Q: A phenylalanine sits on one of the target's helices, near two tyrosines and a run of leucines. What is this protein, and what is the binder?

A: The target is a polyprenyl synthetase from Pseudomonadota, possibly just one domain, and the binder is a 67-residue helical miniprotein. All structures and binding effects here are computed, not measured.

Q: I take the target as MIGAHCGTAERIAAALPALKTYSKSLGLAFQVIDDILDVTADTATLGKTAGKDAAENKPTYVTLLGLEEATALAKSCRNDALDALRGIETDEEGLIPPRLTRRLAETADYIVGRTF

And the starting binder as SPEMQEAYDDWKKRAEGLSVDEALDALIDVYFELYDIADDDDEDDYDEFNDIFVDGLEYILKKAAAQ

The two are predicted to dock like this:
């Protein structure tokens, strides 16, 4: 359809809460996955591995929850991110380009899949 | 964070000349850059990180709608 739909700005604004949920869920998954990789890979000697190793009194998702529960949390966060996208994808007018939601879903799978 | 804002501003300037798909791919690259910049223990950095990414997605949606 050529030309903007009337109310296009309103429809984009309506999608923002879901995109915010996606972003927050993905960021939490990312943090949880980084904490898991630090423990399982034991290779974080540079970069953002702040301070002494995680055994120093700084809490991580693994030190607070244990490895099994942290893994479940990362998967739950990824699923929450994907669920947020699903709410957008079901818009009957195709408000959100399918390529956008596909790439965002791929990004979530990539971040969490680093532990599989 | 001036570093995060600079990364976003640079992306947004580039995105003016990019297709929707190119702008999205570049924004995802910026997402990983912002994550590396943000201090995990600083909630203000994390709020800024998420806000910037959503602002980028909104820009892309508006760009797509204008085609």
């Amino acid at each position: 359809m050529i030309g903007a739909h009337c109310g296009t700005a309103e429809r984009i604004a309506a999608a923002l809460p879901a995109l915010k949920t996606y972003s927050k869920s993905l960021g939490l998954a990312f943090q949880v996955i980084d904490d898991i990789l630090d423990v399982t890979a034991d290779t974080a000697t540079l970069g953002k591995t702040a301070g002494k190793d995680a055994a120093e009194n700084k809490p991580t998702y693994v030190t607070l929850l244990g490895l099994e529960e942290a893994t479940a949390l990362a998967k739950s966060c990824r699923n929450d991110a994907l669920d947020a996208l699903r709410g957008i994808e079901t818009d009957e007018e195709g408000l959100i380009p399918p390529r956008l939601t596909r790439r965002l879903a791929e990004t979530a799978d990539y971040i969490v899949g680093r532990t599989f | 964070s001036p570093e995060m804002q600079e990364a976003y501003d640079d992306w947004k300037k580039r995105a003016e000349g990019l297709s929707v798909d190119e702008a999205l791919d570049a924004l995802i690259d910026v997402y990983f850059e912002l994550y590396d910049i943000a201090d995990d223990d600083d909630e203000d950095d994390y709020d800024e990180f998420n806000d910037i990414f959503v602002d980028g997605l909104e820009y892309i949606l508006k760009k797509a709608a204008a085609q």

How does I37L/I52L fare? Neither isoleucine has a steady target contact.

A: It is predicted to bind more tightly and becomes the template, the design that mutants are built on and compared with. Neither leucine makes steady contact, though binder Ile60 now meets target Leu100. The benefit may be indirect, since leucine suits helices better.

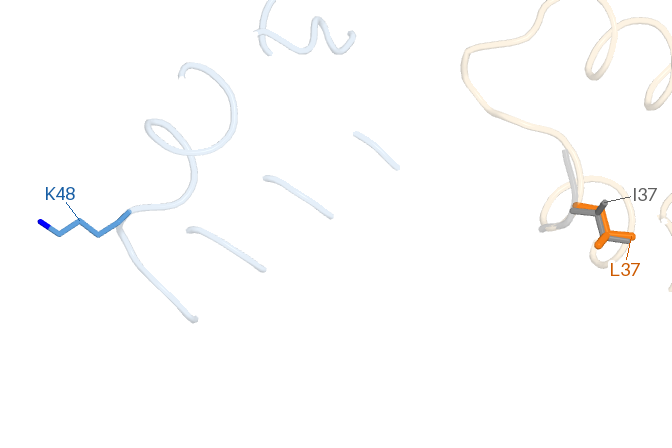
I37L near target Lys48, with the old side chain gray, the new one orange and target residues blue. Throughout, dashed lines are the polar contacts of just the one model drawn; the description keeps to bonds found in a majority of the models.

Q: What about D21E/Y31F/L61A/K62R? On the target, Asp21 pairs with Arg99, Tyr31 contacts Leu26 and Phe30, Leu61 meets Ile12, Ile96 and Leu100, and Lys62 touches Ile12.

A: Predicted affinity decreases sharply. Glu21 and Phe31 lack steady contacts, Ala61 reaches only target Leu95, and Arg62 keeps the lysine's contact. Losing a salt bridge and two hydrophobic anchors probably explains it.

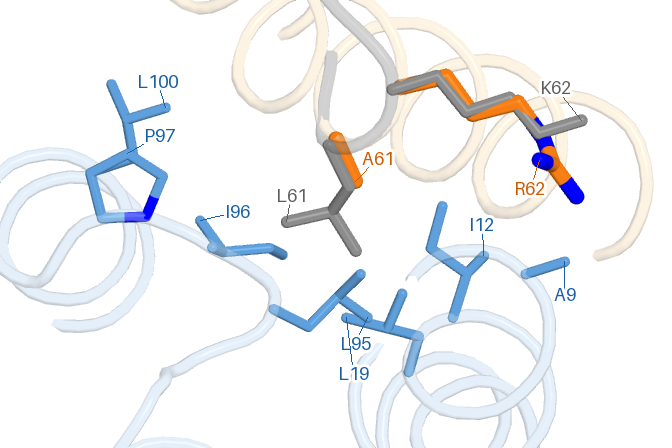
L61A and K62R beside target Ile12, Leu95, Ile96 and Leu100.

Q: And Y46M/F53Y/K62Y/A64L? Tyr46 lies against target Gln31, Phe53 against Tyr22 and Leu104, and Lys62 against Ile12, while Ala64 grazes Pro97.

A: This mutant comes out ahead in the prediction and is the new template. Met46 and Tyr62 keep their predecessors' partners, Tyr53 hydrogen-bonds to target Tyr22, and Leu64 rests on target Pro97. The added bond and nonpolar contact may both help, but neither is isolated.

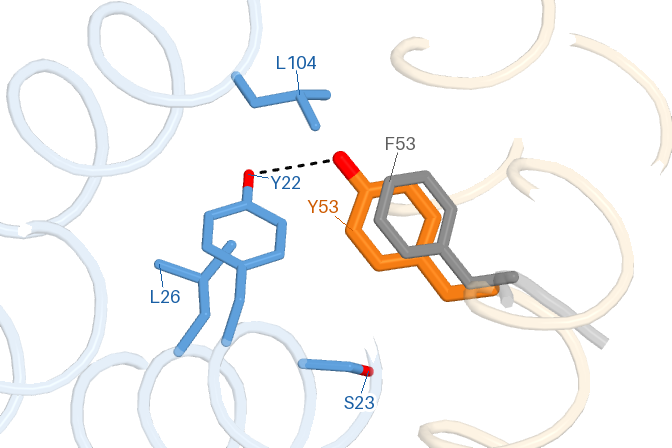
F53Y beside target Tyr22, Ser23 and Leu104.

Q: L24V/Y31N/D41Y/Y53H? Leu24 touches target Arg103, Tyr31 covers Leu26, Phe30 and Ile111, Asp41 pairs with Lys58, and Tyr53 bonds to Tyr22.

A: It is predicted to bind more weakly. Val24 shifts to target Leu100 and His53 bonds to target Ser23. Asn31 only brushes the hydrophobic patch and Tyr41 forfeits the salt bridge, both plausible costs.

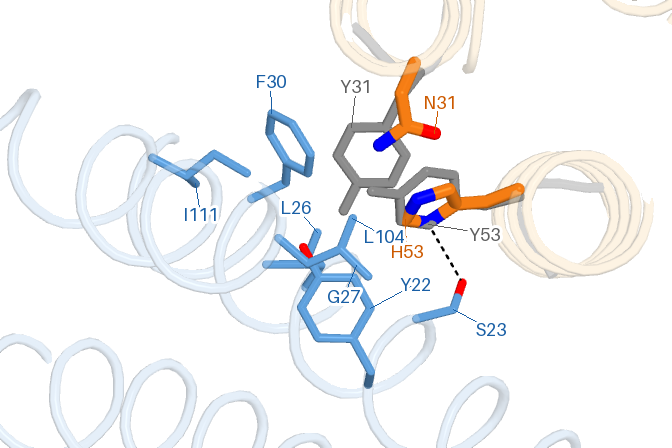
Y53H and Y31N with target Tyr22, Ser23, Leu26 and Phe30.

Q: F32L/L57Y? Phe32 spans target Phe30, Tyr110 and Ile111, and Leu57 sits among Leu19, Tyr22 and Leu104.

A: Predicted affinity falls a long way. Leu32 retains only target Phe30. Tyr57 keeps all three partners, but binder Tyr35 and Tyr53 lose their hydrogen bonds. One side chain may be too small and the other too bulky.

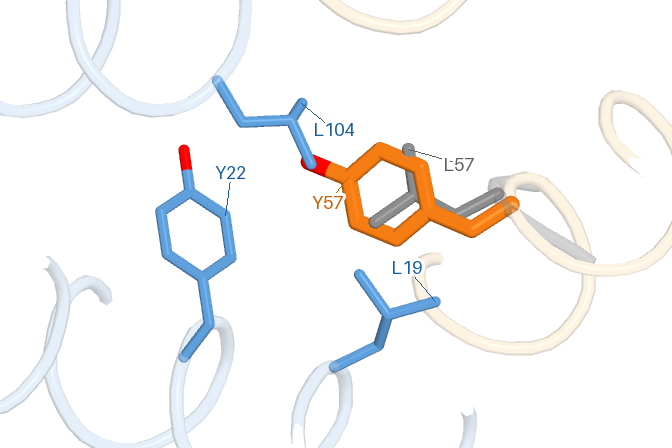
L57Y among target Leu19, Tyr22 and Leu104.

Q: N50I/L57F? Asn50's backbone bonds to target Ser23, and Leu57 occupies that same pocket.

A: The mutant comes out far behind in the prediction. Ile50 leans on target Ser23 and Lys24 without the bond. Phe57 keeps the pocket contacts, yet binder Tyr53 loses target Tyr22, suggesting that a ring at 57 crowds its neighbor.

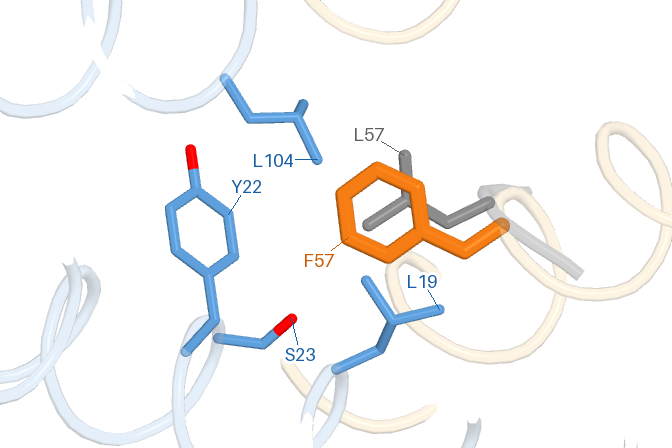
L57F with target Leu19, Tyr22 and Leu104.

Q: F49L/Y62K? Phe49 skims target Gly27, and Tyr62 lies on Ile12.

A: Predicted affinity is about the same, so the template stays. Leu49 has no steady contact and Lys62 just grazes target Ile12. Neither ring appears essential.

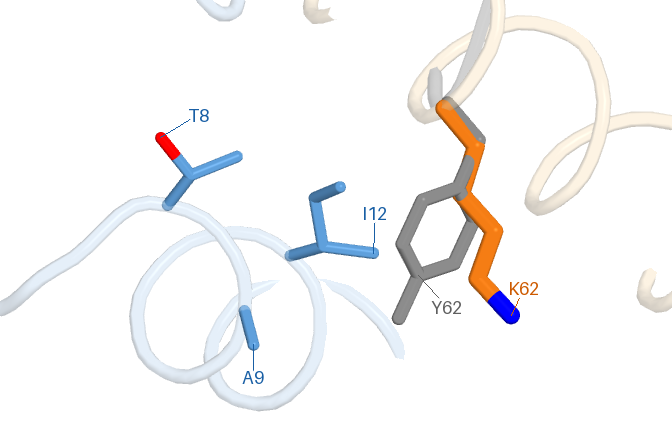
Y62K near target Thr8, Ala9 and Ile12.

Q: L24I/L61N? Leu24 contacts target Arg103, and Leu61 nestles among Ile12, Ile96 and Leu100.

A: It is predicted to bind much more weakly, with no reliable placement on the target. New contacts cannot be read, but a polar amide in a hydrophobic pocket is the likelier culprit.

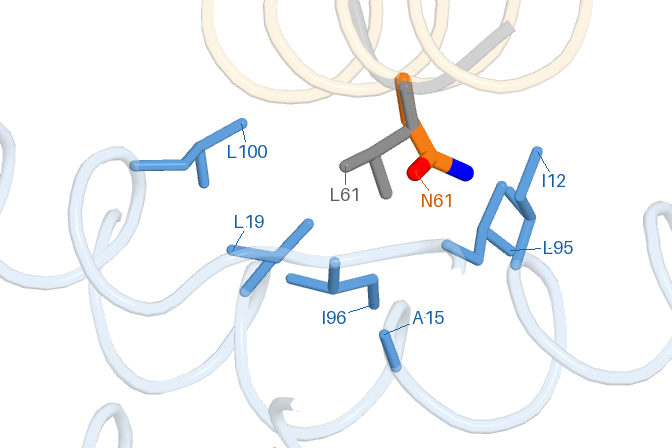
L61N, laid onto the template's pose, among target Ile12, Ile96 and Leu100.

Q: Y31R/L61P? Tyr31 covers target Leu26, Phe30 and Ile111, and Leu61 fills the pocket by Ile12.

A: Predicted affinity drops steeply. Arg31 bonds to target Ser23 and keeps only Phe30 of the old patch, while Pro61 touches only target Leu100. Both give up hydrophobic contact, and proline probably distorts the binder's third helix.

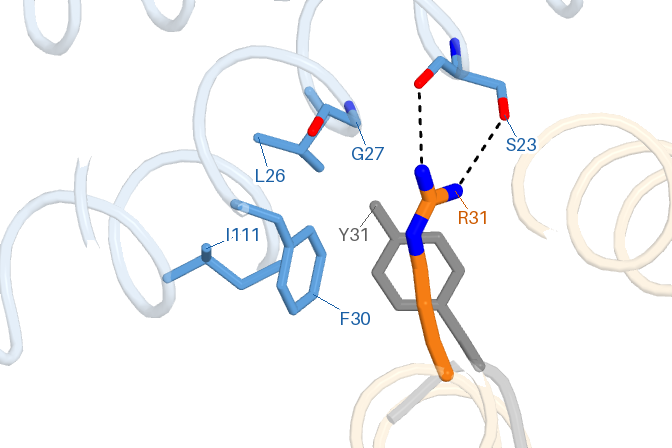
Y31R beside target Ser23, Leu26, Phe30 and Ile111.

Q: A7L/D9A/D40S/Y62E? Ala7 and Asp9 have no steady contacts. Asp40 bonds through its backbone to target Gln31 and lies near Asp35, and Tyr62 touches Ile12.

A: The prediction is essentially level, and nothing is kept. Leu7 and Ala9 stay off the interface, and Glu62 brushes target Ile12. Ser40 keeps the backbone bond, which needs no particular side chain. Removing the like-charge pairing brings no evident gain.

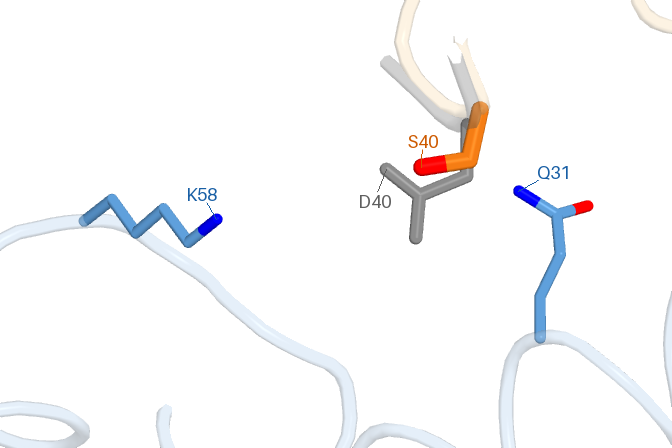
D40S near target Gln31 and Lys58.

Q: E58D/A65L? Glu58 rests on target Leu16, and Ala65 just reaches Thr8.

A: This one comes out behind in the prediction. Leu65 gains target Thr8, Arg11 and Pro97, but Asp58 loses target Leu16. Glutamate's extra length may matter more than new contacts at the edge.

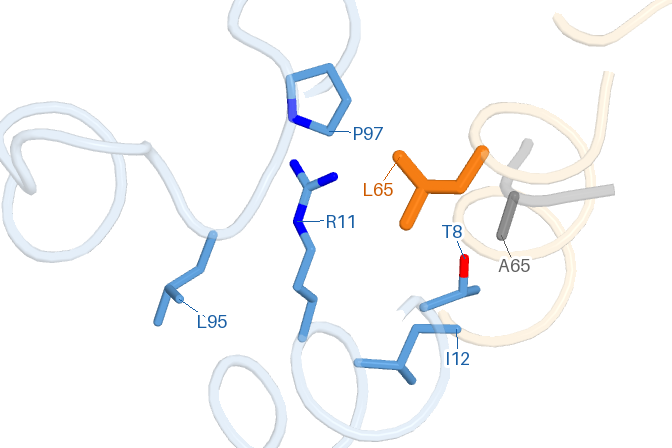
A65L beside target Thr8, Arg11 and Pro97.

Q: I28Y/Y35L/V54E/E58Y? Ile28 meets target Arg103, Val54 meets Lys20, and Glu58 meets Leu16. Tyr35 lies along target Phe30 and Gln31 and bonds to Asp34.

A: Predicted affinity decreases greatly, and no dependable pose emerges. Leucine cannot supply the tyrosine's hydroxyl, but with four interface positions changed, blame cannot be assigned.

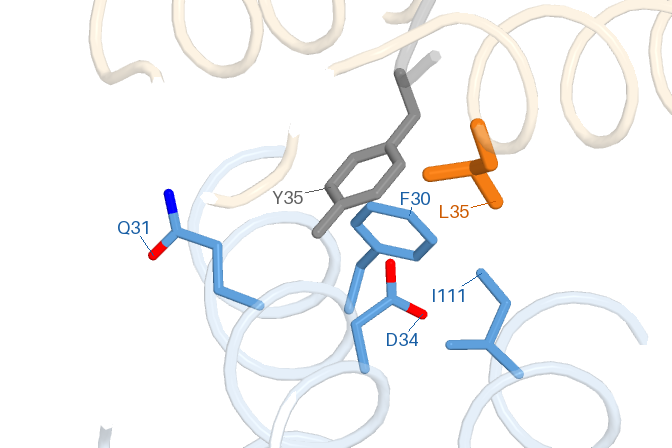
Y35L with target Phe30, Gln31 and Asp34.

Q: I60P/Y62F? Ile60 grazes target Leu100, and Tyr62 sits on Ile12.

A: It is predicted to bind far more weakly, and its position is uncertain. Since binder position 62 tolerates lysine and glutamate, the likelier cause is proline disrupting the helix that carries Leu57 and Leu61.

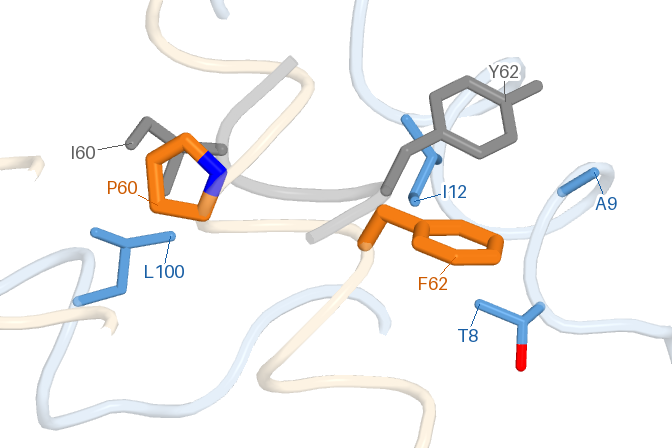
Y62F and I60P near target Ile12 and Leu100.

Q: F49E/A65Y? Phe49 lightly touches target Gly27, and Ala65 lightly touches Thr8.

A: Predicted affinity decreases. Glu49 has no steady partner, while Tyr65 contacts target Thr8, Arg11 and Ile12 and bonds to the Leu95 backbone. Binder Tyr31 and Tyr35 each lose a contact, so gains at the edge may come at the center's expense.

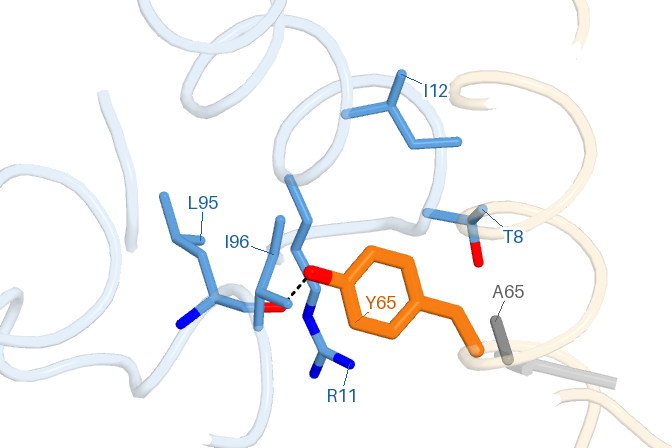
A65Y beside target Thr8, Arg11, Ile12 and Leu95.

Q: Y53R/L57F? Tyr53 bonds to target Tyr22, and Leu57 sits among Leu19, Tyr22 and Leu104.

A: It lands far behind in the prediction. Arg53 switches to target Ser23 and Phe57 adds target Leu26, while binder Tyr31 and Tyr35 lose interactions. Again a ring at 57 may fit poorly, though it is never changed alone.

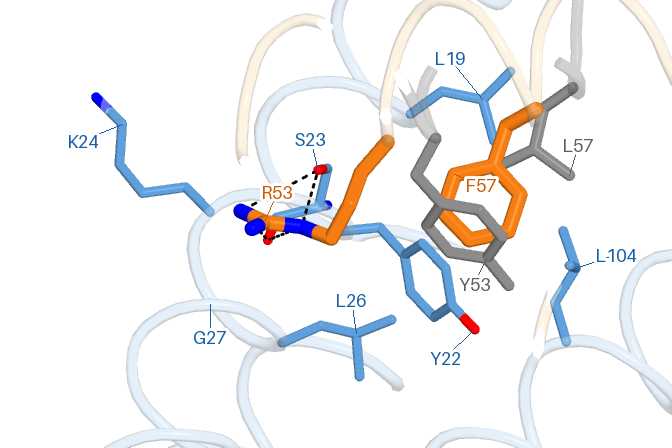
L57F and Y53R with target Leu19, Tyr22, Ser23 and Leu26.

Q: L24A/D40S/M46Y/L64Y? Leu24 touches target Arg103, Asp40 and Met46 both touch Gln31, and Leu64 touches Pro97.

A: Predicted affinity hardly moves, and the template stands. Ala24 and Ser40 make only glancing contact. Tyr46 bonds to the target backbone at Gly27 and Leu28, and Tyr64 spreads over target Leu95, Ile96 and Pro97. These positions may be permissive, or gains and losses may cancel.

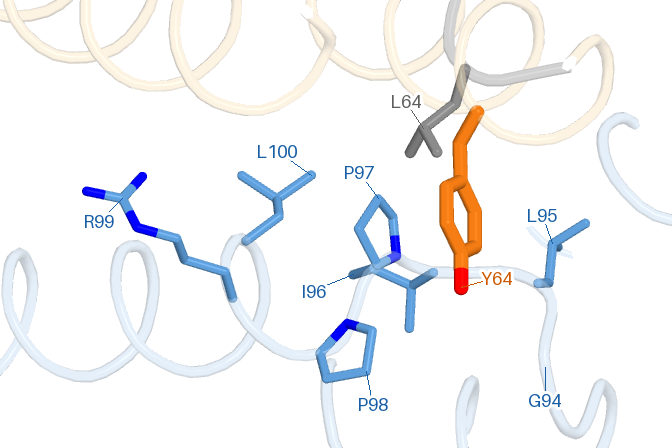
L64Y against target Leu95, Ile96 and Pro97.

Q: D21K/Y31F/F32H/D40N? Asp21 pairs with target Arg99, Tyr31 and Phe32 share Phe30 and Ile111, and Asp40 bonds to Gln31.

A: The mutant is predicted to bind much more weakly. Phe31 keeps its hydrophobic partners and Asn40 adds a bond to target Asp34. However, Lys21 puts a positive charge beside target Arg99, and the more polar His32 loses target Ile111, both likely penalties.

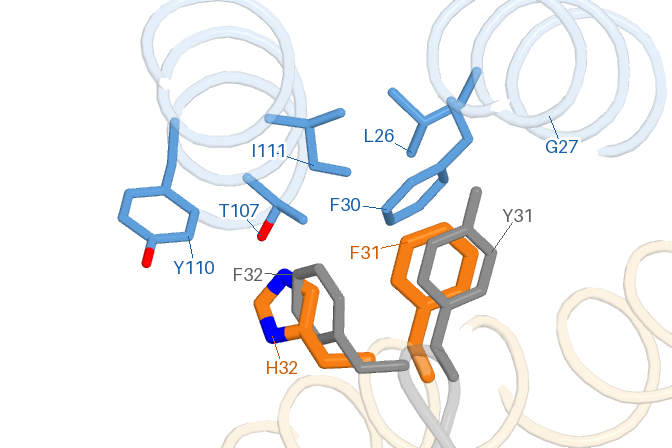
Y31F and F32H around target Phe30, Tyr110 and Ile111.

Q: Y35M/M46Q/L57N/A65W? Tyr35 contacts target Phe30, Gln31 and Asp34, Met46 meets Gln31, Leu57 fills the pocket by Leu19, and Ala65 grazes Thr8.

A: There is a large decrease in predicted affinity. Gln46 bonds to target Gln31, and Trp65 reaches target Thr8, Arg11 and Leu95. Met35 keeps only target Phe30 and Asn57 only target Leu19, and those central losses probably dominate.

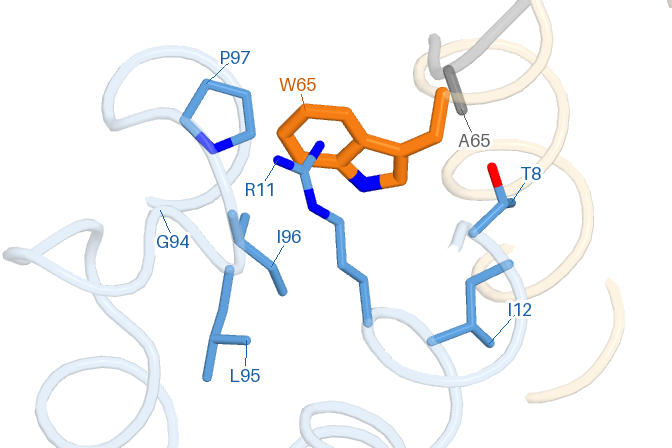
A65W beside target Thr8, Arg11 and Leu95.

Q: D21W/D41H/N50S/Y53F? Asp21 and Asp41 pair with target Arg99 and Lys58, while Asn50 and Tyr53 bond to Ser23 and Tyr22.

A: The prediction puts it behind. Trp21 lies on target Pro97, Arg99 and Leu100, and Ser50 adds bonds to target Ser23. His41 has no steady contact, and Phe53 touches target Tyr22 without bonding. Losing two salt bridges and the hydroxyl seems to outweigh the gains.

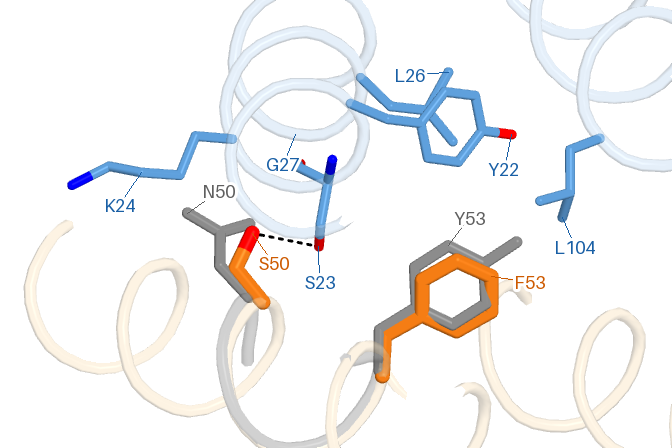
Y53F and N50S beside target Tyr22 and Ser23.

Q: Which design is best overall?

A: The template carrying I37L/I52L and Y46M/F53Y/K62Y/A64L. It is predicted to bind much more tightly than the start, with a confidently modelled interface.

Its sequence is SPEMQEAYDDWKKRAEGLSVDEALDALIDVYFELYDLADDDDEDDMDEFNDLYVDGLEYILYKLAAQ

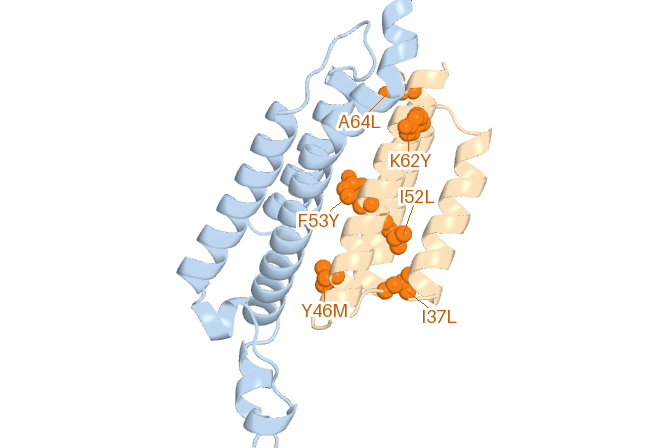
The final complex, target pale blue and binder pale orange, with side chains that differ from the start as orange spheres.

Q: What does this target want from a binder?

A: Every mutant combines changes, so single-position lessons are inferences. The predictions favor leucines at binder positions 57 and 61, filling the target's hydrophobic pockets around Leu19 and Ile12. They favor Tyr31 and Phe32 over target Phe30 and Ile111, with Tyr35 and Tyr53 offering hydroxyls to target Asp34 and Tyr22. Aspartates at binder positions 21, 25 and 41 complement target Arg99, Arg103 and Lys58. Binder positions 40, 46, 62 and 64 appear more forgiving.

The predictions disfavor polar or undersized side chains at the hydrophobic anchors, rings at binder position 57, prolines in the third helix and positive charge facing target Arg99. Bulk at binder position 65 adds contacts, but no mutant carrying it gains predicted affinity.